Engineer: The target is 60S ribosomal protein L30 from Capsicum: MVAAKKTKKTHESINNRLALVMKSGKFTLGYKTVLKTIRSSKAKLVIIANNCPPIRKSEIEYYAMLAKVGVHHYNGNNVDLGTACGKYYRVCCLSIIDPGDSDIIKSLPSDQ

The starting design is a 75-residue minibinder: GSEEDEEQIRKYEIFLRLDKRILKFYRELARELKRKKDKSPEDKRELKELEEDIKETEEMIAEIKEAIEEYKRRQ

The predicted pose of the binder on its target:
């Protein structure tokens, strides 16, 4: 009972927090720009969809490890993540540069 | 300081080596797929995706090389 509520509420919370980043913060979407923000020390948190191609996922994780940037593995595919970002296209990964009014970084400790 | 620049160069060189290996892998996959005589619609779509991945990886490698040269000029 409690575990089921926590899981459902956690999913809703991440999508709401992402929507707030999209409205009030700074971010990039997509593989190439995410890696660029990690290299340039702009990225504060990276989120990766659960169907990101394994080689691309490993590349992002390695970049993030070297730059000490947190990575969150989103519990949804690139369609789900795109929708959560308010986009009409698939989003394989994204980088949060400035969470704005969102507490997403504080509320989503990295999986790594 | 110059120690910070050297560390950044070292990191960028690691990124460069990683992306070069990824590029080699993608090129090998694309080469294998191009050799198929009777490509399915899925094979054709996969090849197009590989070619896009190759182009993106080449562009990132160029960006990393440029960044390394910029840091070296500062030393």
């Amino acid at each position: 009972m409690v575990a089921a509520k926590k899981t459902k509420k956690t999913h809703e919370s991440i999508n709401n927090r992402l929507a707030l980043v999209m409205k009030s913060g700074k971010f990039t979407l997509g593989y190439k720009t995410v890696l660029k923000t990690i290299r340039s020390s702009k990225a504060k948190l990276v989120i990766i969809a659960n169907n990101c191609p394994p080689i691309r996922k490993s590349e992002i994780e390695y970049y993030a490890m070297l730059a000490k940037v947190g990575v969150h593995h989103y519990n949804g595919n690139n369609v789900d993540l795109g929708t959560a970002c308010g986009k009409y296209y698939r989003v394989c990964c994204l980088s949060i540069i400035d969470p704005g009014d969102s507490d997403i970084i504080k509320s989503l400790p990295s999986d790594q | 300081g110059s120690e910070e620049d050297e560390e950044q160069i070292r990191k960028y060189e690691i990124f460069l080596r990683l992306d070069k290996r990824i590029l080699k892998f993608y090129r090998e996959l694309a080469r294998e797929l191009k050799r198929k005589k009777d490509k399915s619609p899925e094979d054709k779509r996969e090849l197009k995706e590989l070619e896009e991945d190759i182009k993106e990886t080449e562009e990132m490698i160029a960006e990393i090389k440029e960044a390394i040269e910029e840091y070296k000029r500062r030393q």

Where do they meet?

Analyst: On a mostly helical patch of the target. The binder's first helix lies along target Ile55, Glu59, Tyr62, Tyr63 and Leu66, and its second faces Tyr31, Lys32 and Leu35. Both reach target Arg39 and Arg56. All structures and binding outcomes here are computational predictions, not measurements.

Engineer: Each round builds on the best design yet, the reference. What does binder Glu59 to Tyr do?

Analyst: Computed binding goes down sharply. Binder Glu59 forms a salt bridge with target Lys32, whereas the variant cannot be placed reliably. Losing the charge, adding a bulky ring, or both may be responsible.

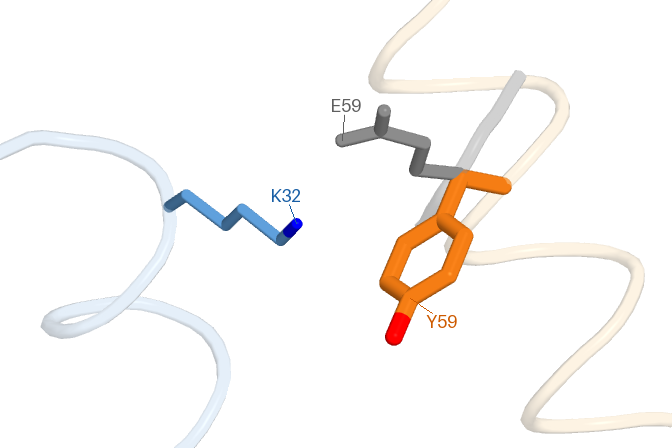
Binder Glu59 to Tyr near target Lys32, with the old side chain gray, the new one orange and target residues blue. Only one of the repeated predictions is pictured each time, with dashes for its possible hydrogen bonds; the text counts only contacts that most of the models share.

Engineer: How about binder Phe15 to Met with Leu18 to Val?

Analyst: The pair ranks far worse, and its position on the target is uncertain. In the reference, Phe15 rests against target Arg39, Tyr63 and Leu66, and Leu18 against target Glu59, Tyr62 and Tyr63. Smaller side chains may leave that surface poorly covered, but neither swap can be singled out.

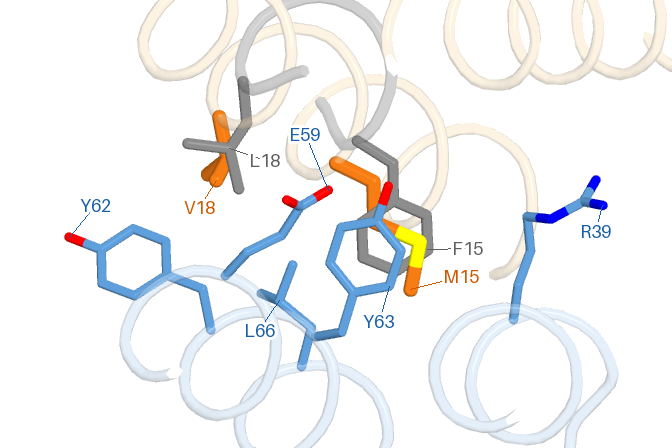
Binder Phe15 to Met and Leu18 to Val, with target Arg39, Glu59, Tyr62, Tyr63 and Leu66.

Engineer: And binder Phe15 to Tyr?

Analyst: This is expected to be a much stronger binder, and it becomes the reference. The ring still meets target Arg39, Tyr63 and Leu66. A hydroxyl may suit these partly polar surroundings, though the unchanged contacts don't explain the gain.

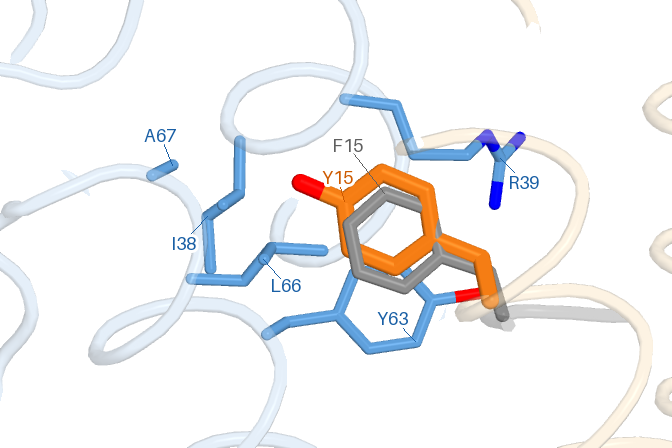
Binder Phe15 to Tyr among target Ile38, Arg39, Tyr63, Leu66 and Ala67.

Engineer: What happens with binder Leu18 to Phe and Met60 to Arg?

Analyst: The modelled interaction gets weaker, so both are dropped. Phe18 keeps target Glu59 and Tyr62 but loses Tyr63. Met60 lies against target Tyr31, Lys32 and Leu35. Arg60 keeps Leu35, hydrogen-bonds to Tyr31 and pairs with target Glu59, but also brings positive charge near Arg39. That repulsion or the poorer fit at position 18 could outweigh the new bonds.

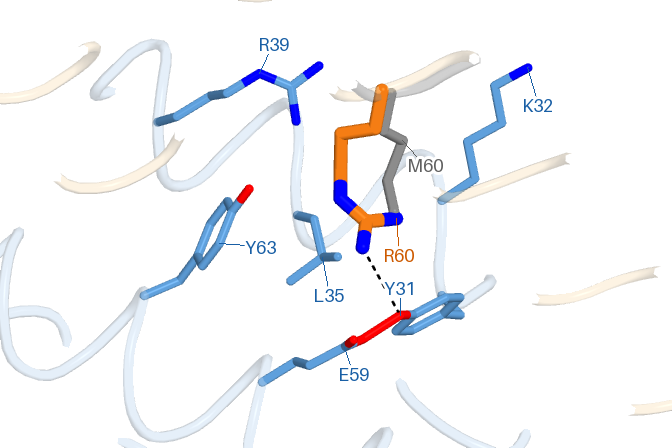
Binder Met60 to Arg, with target Tyr31, Lys32, Leu35, Arg39, Glu59 and Tyr63.

Engineer: What about binder Ala67 to Glu?

Analyst: It outperforms the reference in silico and replaces it. Alanine has no consistent partner, while the longer, negative glutamate reaches target Arg39. The resulting salt bridge probably accounts for the gain.

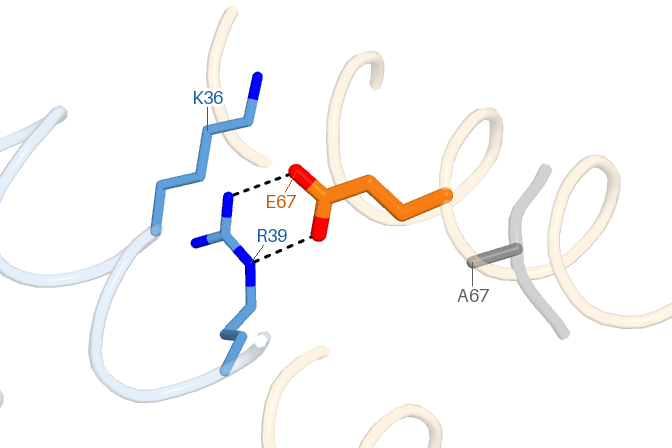
Binder Ala67 to Glu beside target Lys36 and Arg39.

Engineer: How do binder Glu56 to Asp and Met60 to Ile fare together?

Analyst: Computed binding goes up, and both carry forward. Glu56 touches target Tyr31 and Lys32 and pairs with Arg56, while the shorter Asp56 makes its salt bridge with Lys32. Met60 now touches target Tyr31 and Leu35, and Ile60 adds Lys32 while staying hydrophobic. Binder Asp19 loses some packing against target Tyr63. A better fit around Lys32 is plausible, but the credit cannot be divided.

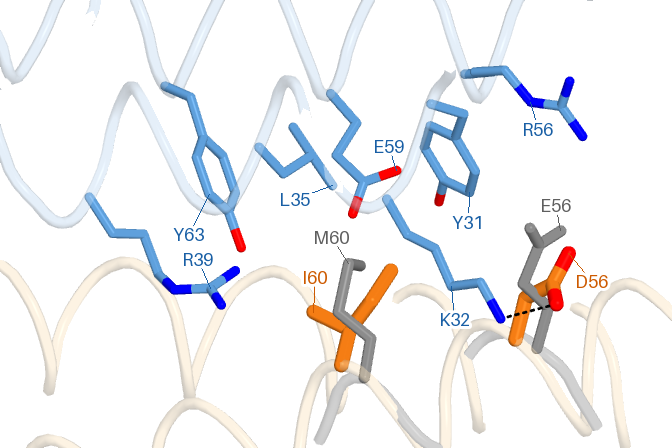
Binder Glu56 to Asp and Met60 to Ile, with target Tyr31, Lys32, Leu35, Arg39, Arg56, Glu59 and Tyr63.

Engineer: Suppose binder Ile14 goes to Gly and Tyr15 to Phe?

Analyst: The design ranks about level, so the reference stays. Glycine gives up most of Ile14's contact with target Tyr62 and Leu66, while Phe15 keeps the tyrosine's partners. Binder Lys11 also loses target Leu66, and Ile60 loses Leu35. The contacts don't explain why this costs so little, given the earlier preference for Tyr15.

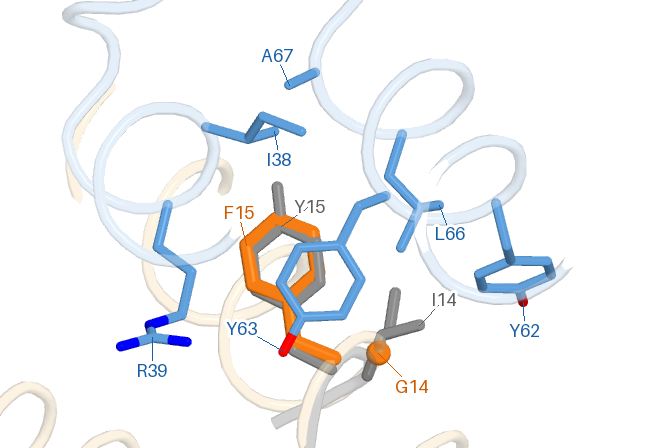
Binder Ile14 to Gly and Tyr15 to Phe, with target Ile38, Arg39, Tyr62, Tyr63, Leu66 and Ala67.

Engineer: What of binder Tyr15 to Val with Glu63 to Gln?

Analyst: That is expected to be a far weaker binder, with no dependable docking arrangement. Valine lacks the ring that spans target Arg39, Tyr63 and Leu66, and glutamine lacks the charge for Glu63's salt bridge to Arg39. This round cannot separate those effects.

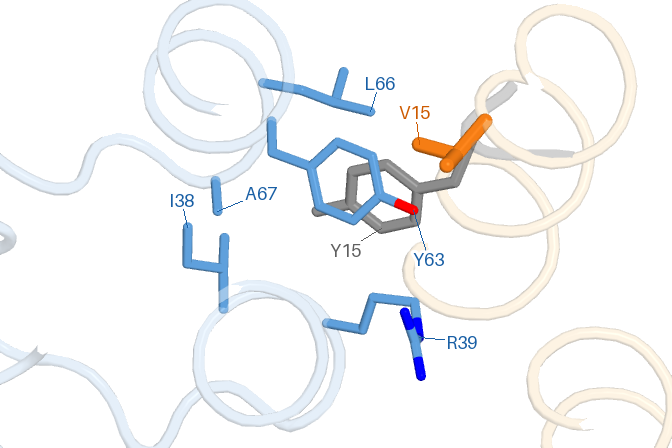
Binder Tyr15 to Val, laid onto the earlier design's pose, with target Ile38, Arg39, Tyr63, Leu66 and Ala67.

Engineer: Then binder Glu63 to Gln alone?

Analyst: Computed binding holds steady, and the reference keeps Glu63. A hydrogen bond to target Arg39 replaces the salt bridge, apparently an adequate substitute. That points to Val15 as the main problem in the previous round.

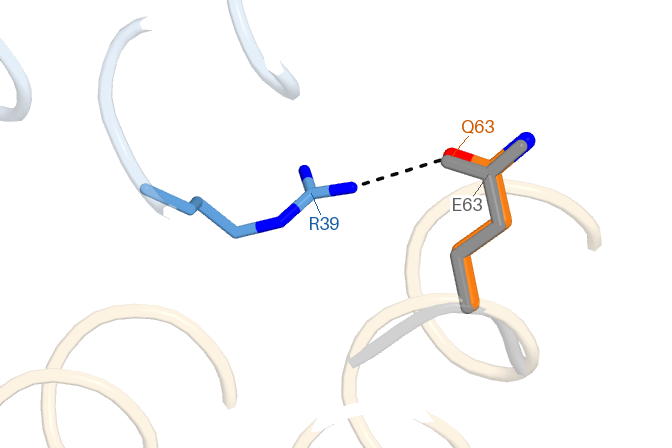
Binder Glu63 to Gln beside target Arg39.

Engineer: What does binder Phe25 to Leu do?

Analyst: The modelled interaction is about as strong as before, and the swap is not kept. Phenylalanine leans on target Ile55, which the smaller leucine only grazes.

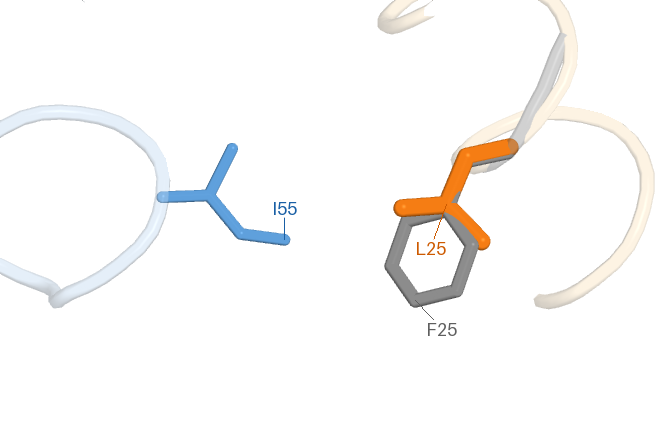
Binder Phe25 to Leu near target Ile55.

Engineer: And binder Phe25 to Ser?

Analyst: It too performs on a par in silico, leaving the reference in place. The small, polar serine makes no lasting contact with the target, and binder Ile14 loses target Tyr62. Together, these rounds suggest that Phe25's contact with Ile55 contributes little.

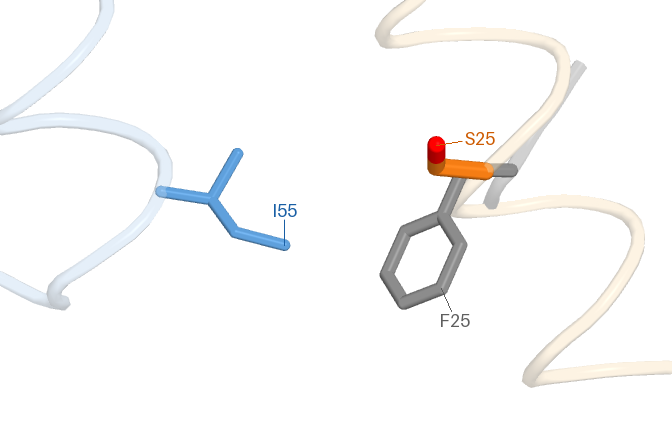
Binder Phe25 to Ser near target Ile55.

Engineer: How about binder Asp19 to Asn?

Analyst: It underperforms badly in silico, and no trustworthy complex emerges. Asp19 hydrogen-bonds to target Tyr63 but sits near the negative target Glu59, so removing its charge might seem helpful. Perhaps the carboxylate accepts that hydrogen bond much better than an amide does.

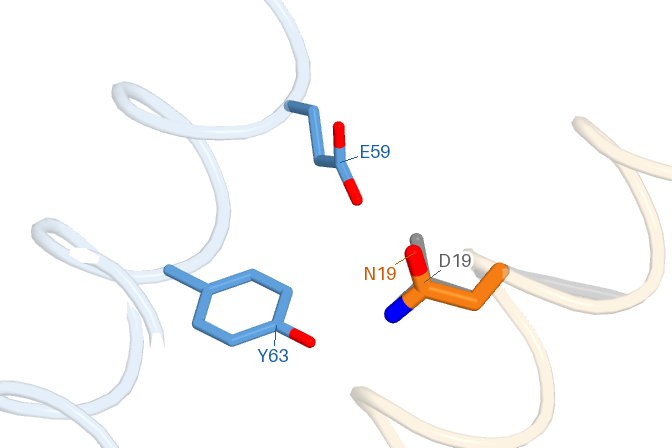
Binder Asp19 to Asn, laid onto the earlier design's pose, with target Glu59 and Tyr63.

Engineer: What about binder Lys44 to Arg?

Analyst: The ranking is essentially unchanged, so Lys44 stays. This second-helix position keeps its positive charge, and neither side chain engages the target consistently.

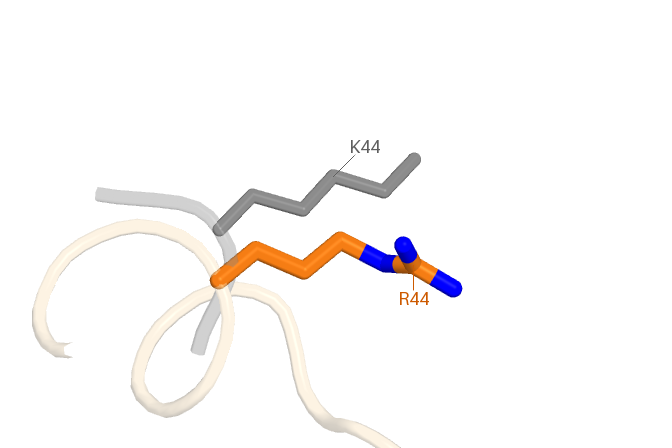
Binder Lys44 to Arg, with no target residue close enough to draw.

Engineer: And binder Tyr12 to Trp?

Analyst: Computed binding stays much the same, and the swap is set aside. Both rings lie against target Arg39. Tryptophan also hydrogen-bonds to that residue's backbone, without evident benefit.

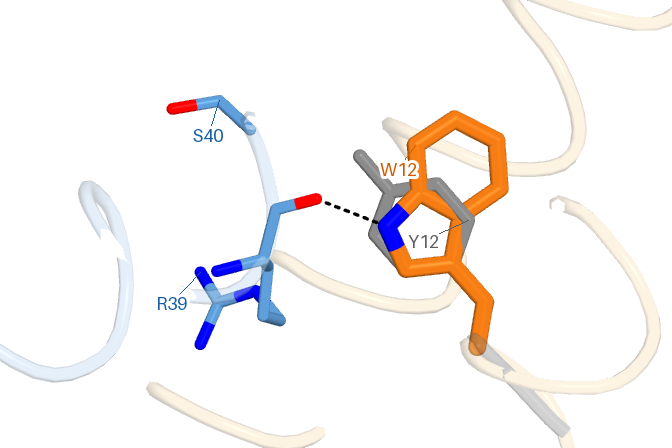
Binder Tyr12 to Trp beside target Arg39 and Ser40.

Engineer: What happens with binder Leu18 to Gln and Ile64 to Gln?

Analyst: The modelled interaction gets much weaker, and the binder's placement becomes doubtful. Leu18 covers target Glu59, Tyr62 and Tyr63, while Ile64 rests against target Arg39. Polar amides probably serve these packing roles poorly, although either swap could be responsible.

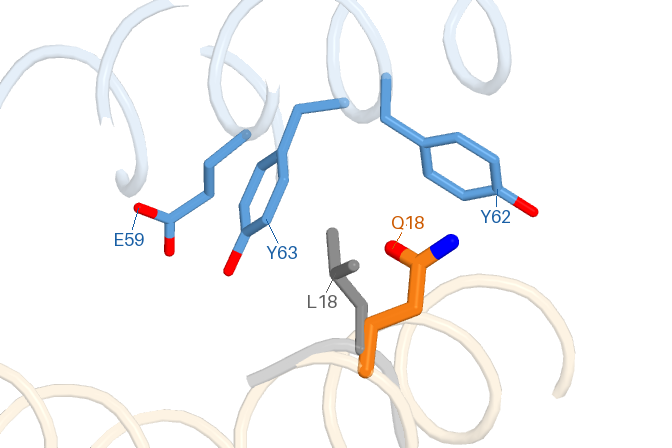
Binder Leu18 to Gln, laid onto the earlier design's pose, with target Glu59, Tyr62 and Tyr63.

Engineer: And binder Tyr12 to Gln?

Analyst: It ranks alongside the reference, which stays. Glutamine still lies against target Arg39, so this position seems not to need a ring.

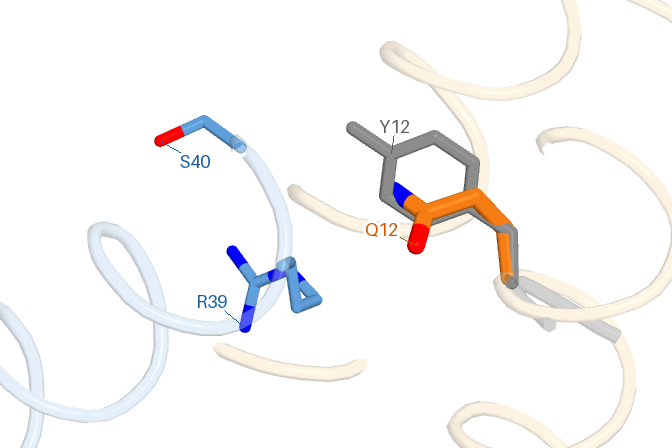
Binder Tyr12 to Gln beside target Arg39 and Ser40.

Engineer: Which design comes out best overall?

Analyst: The one carrying Phe15 to Tyr, Glu56 to Asp, Met60 to Ile and Ala67 to Glu. It is expected to be a much stronger binder than the start, and its interface is confidently predicted.

Its sequence is: GSEEDEEQIRKYEIYLRLDKRILKFYRELARELKRKKDKSPEDKRELKELEEDIKDTEEIIAEIKEEIEEYKRRQ

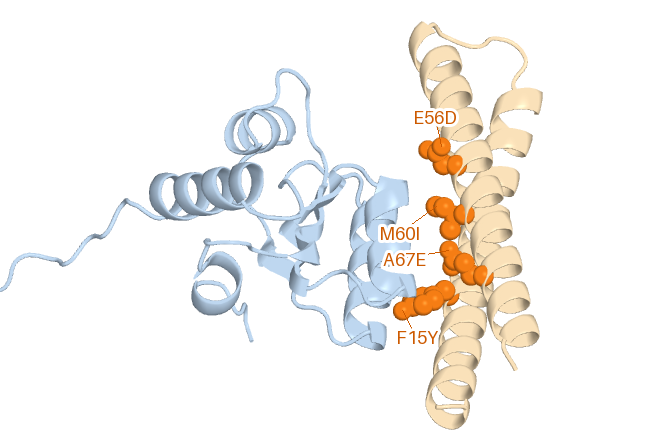
The final complex, with the target pale blue, the binder pale orange and side chains that differ from the start as orange spheres.

Engineer: So what does this target want from a binder?

Analyst: On the first helix, the predictions favor an aromatic ring at position 15 against target Arg39, Tyr63 and Leu66. Tyrosine is the safer choice, though its advantage over phenylalanine is not consistent. They also favor Asp19 facing target Tyr63. Leu18 looks worth keeping, although it only ever changes alongside another residue.

On the second helix, they favor acids facing the target's positive charges: binder Glu59 at Lys32 and Glu67 at Arg39. Asp56 and hydrophobic Ile60 are favored as a pair around target Tyr31, Lys32 and Leu35. Binder position 63 accepts glutamate or glutamine, and positions 12, 25 and 44 tolerate the swaps tried.

The predictions argue against Asn19 and Tyr59 in the binder, and probably Val15. With less certainty, they also discourage a positive residue at position 60 and polar replacements for Leu18 and Ile64.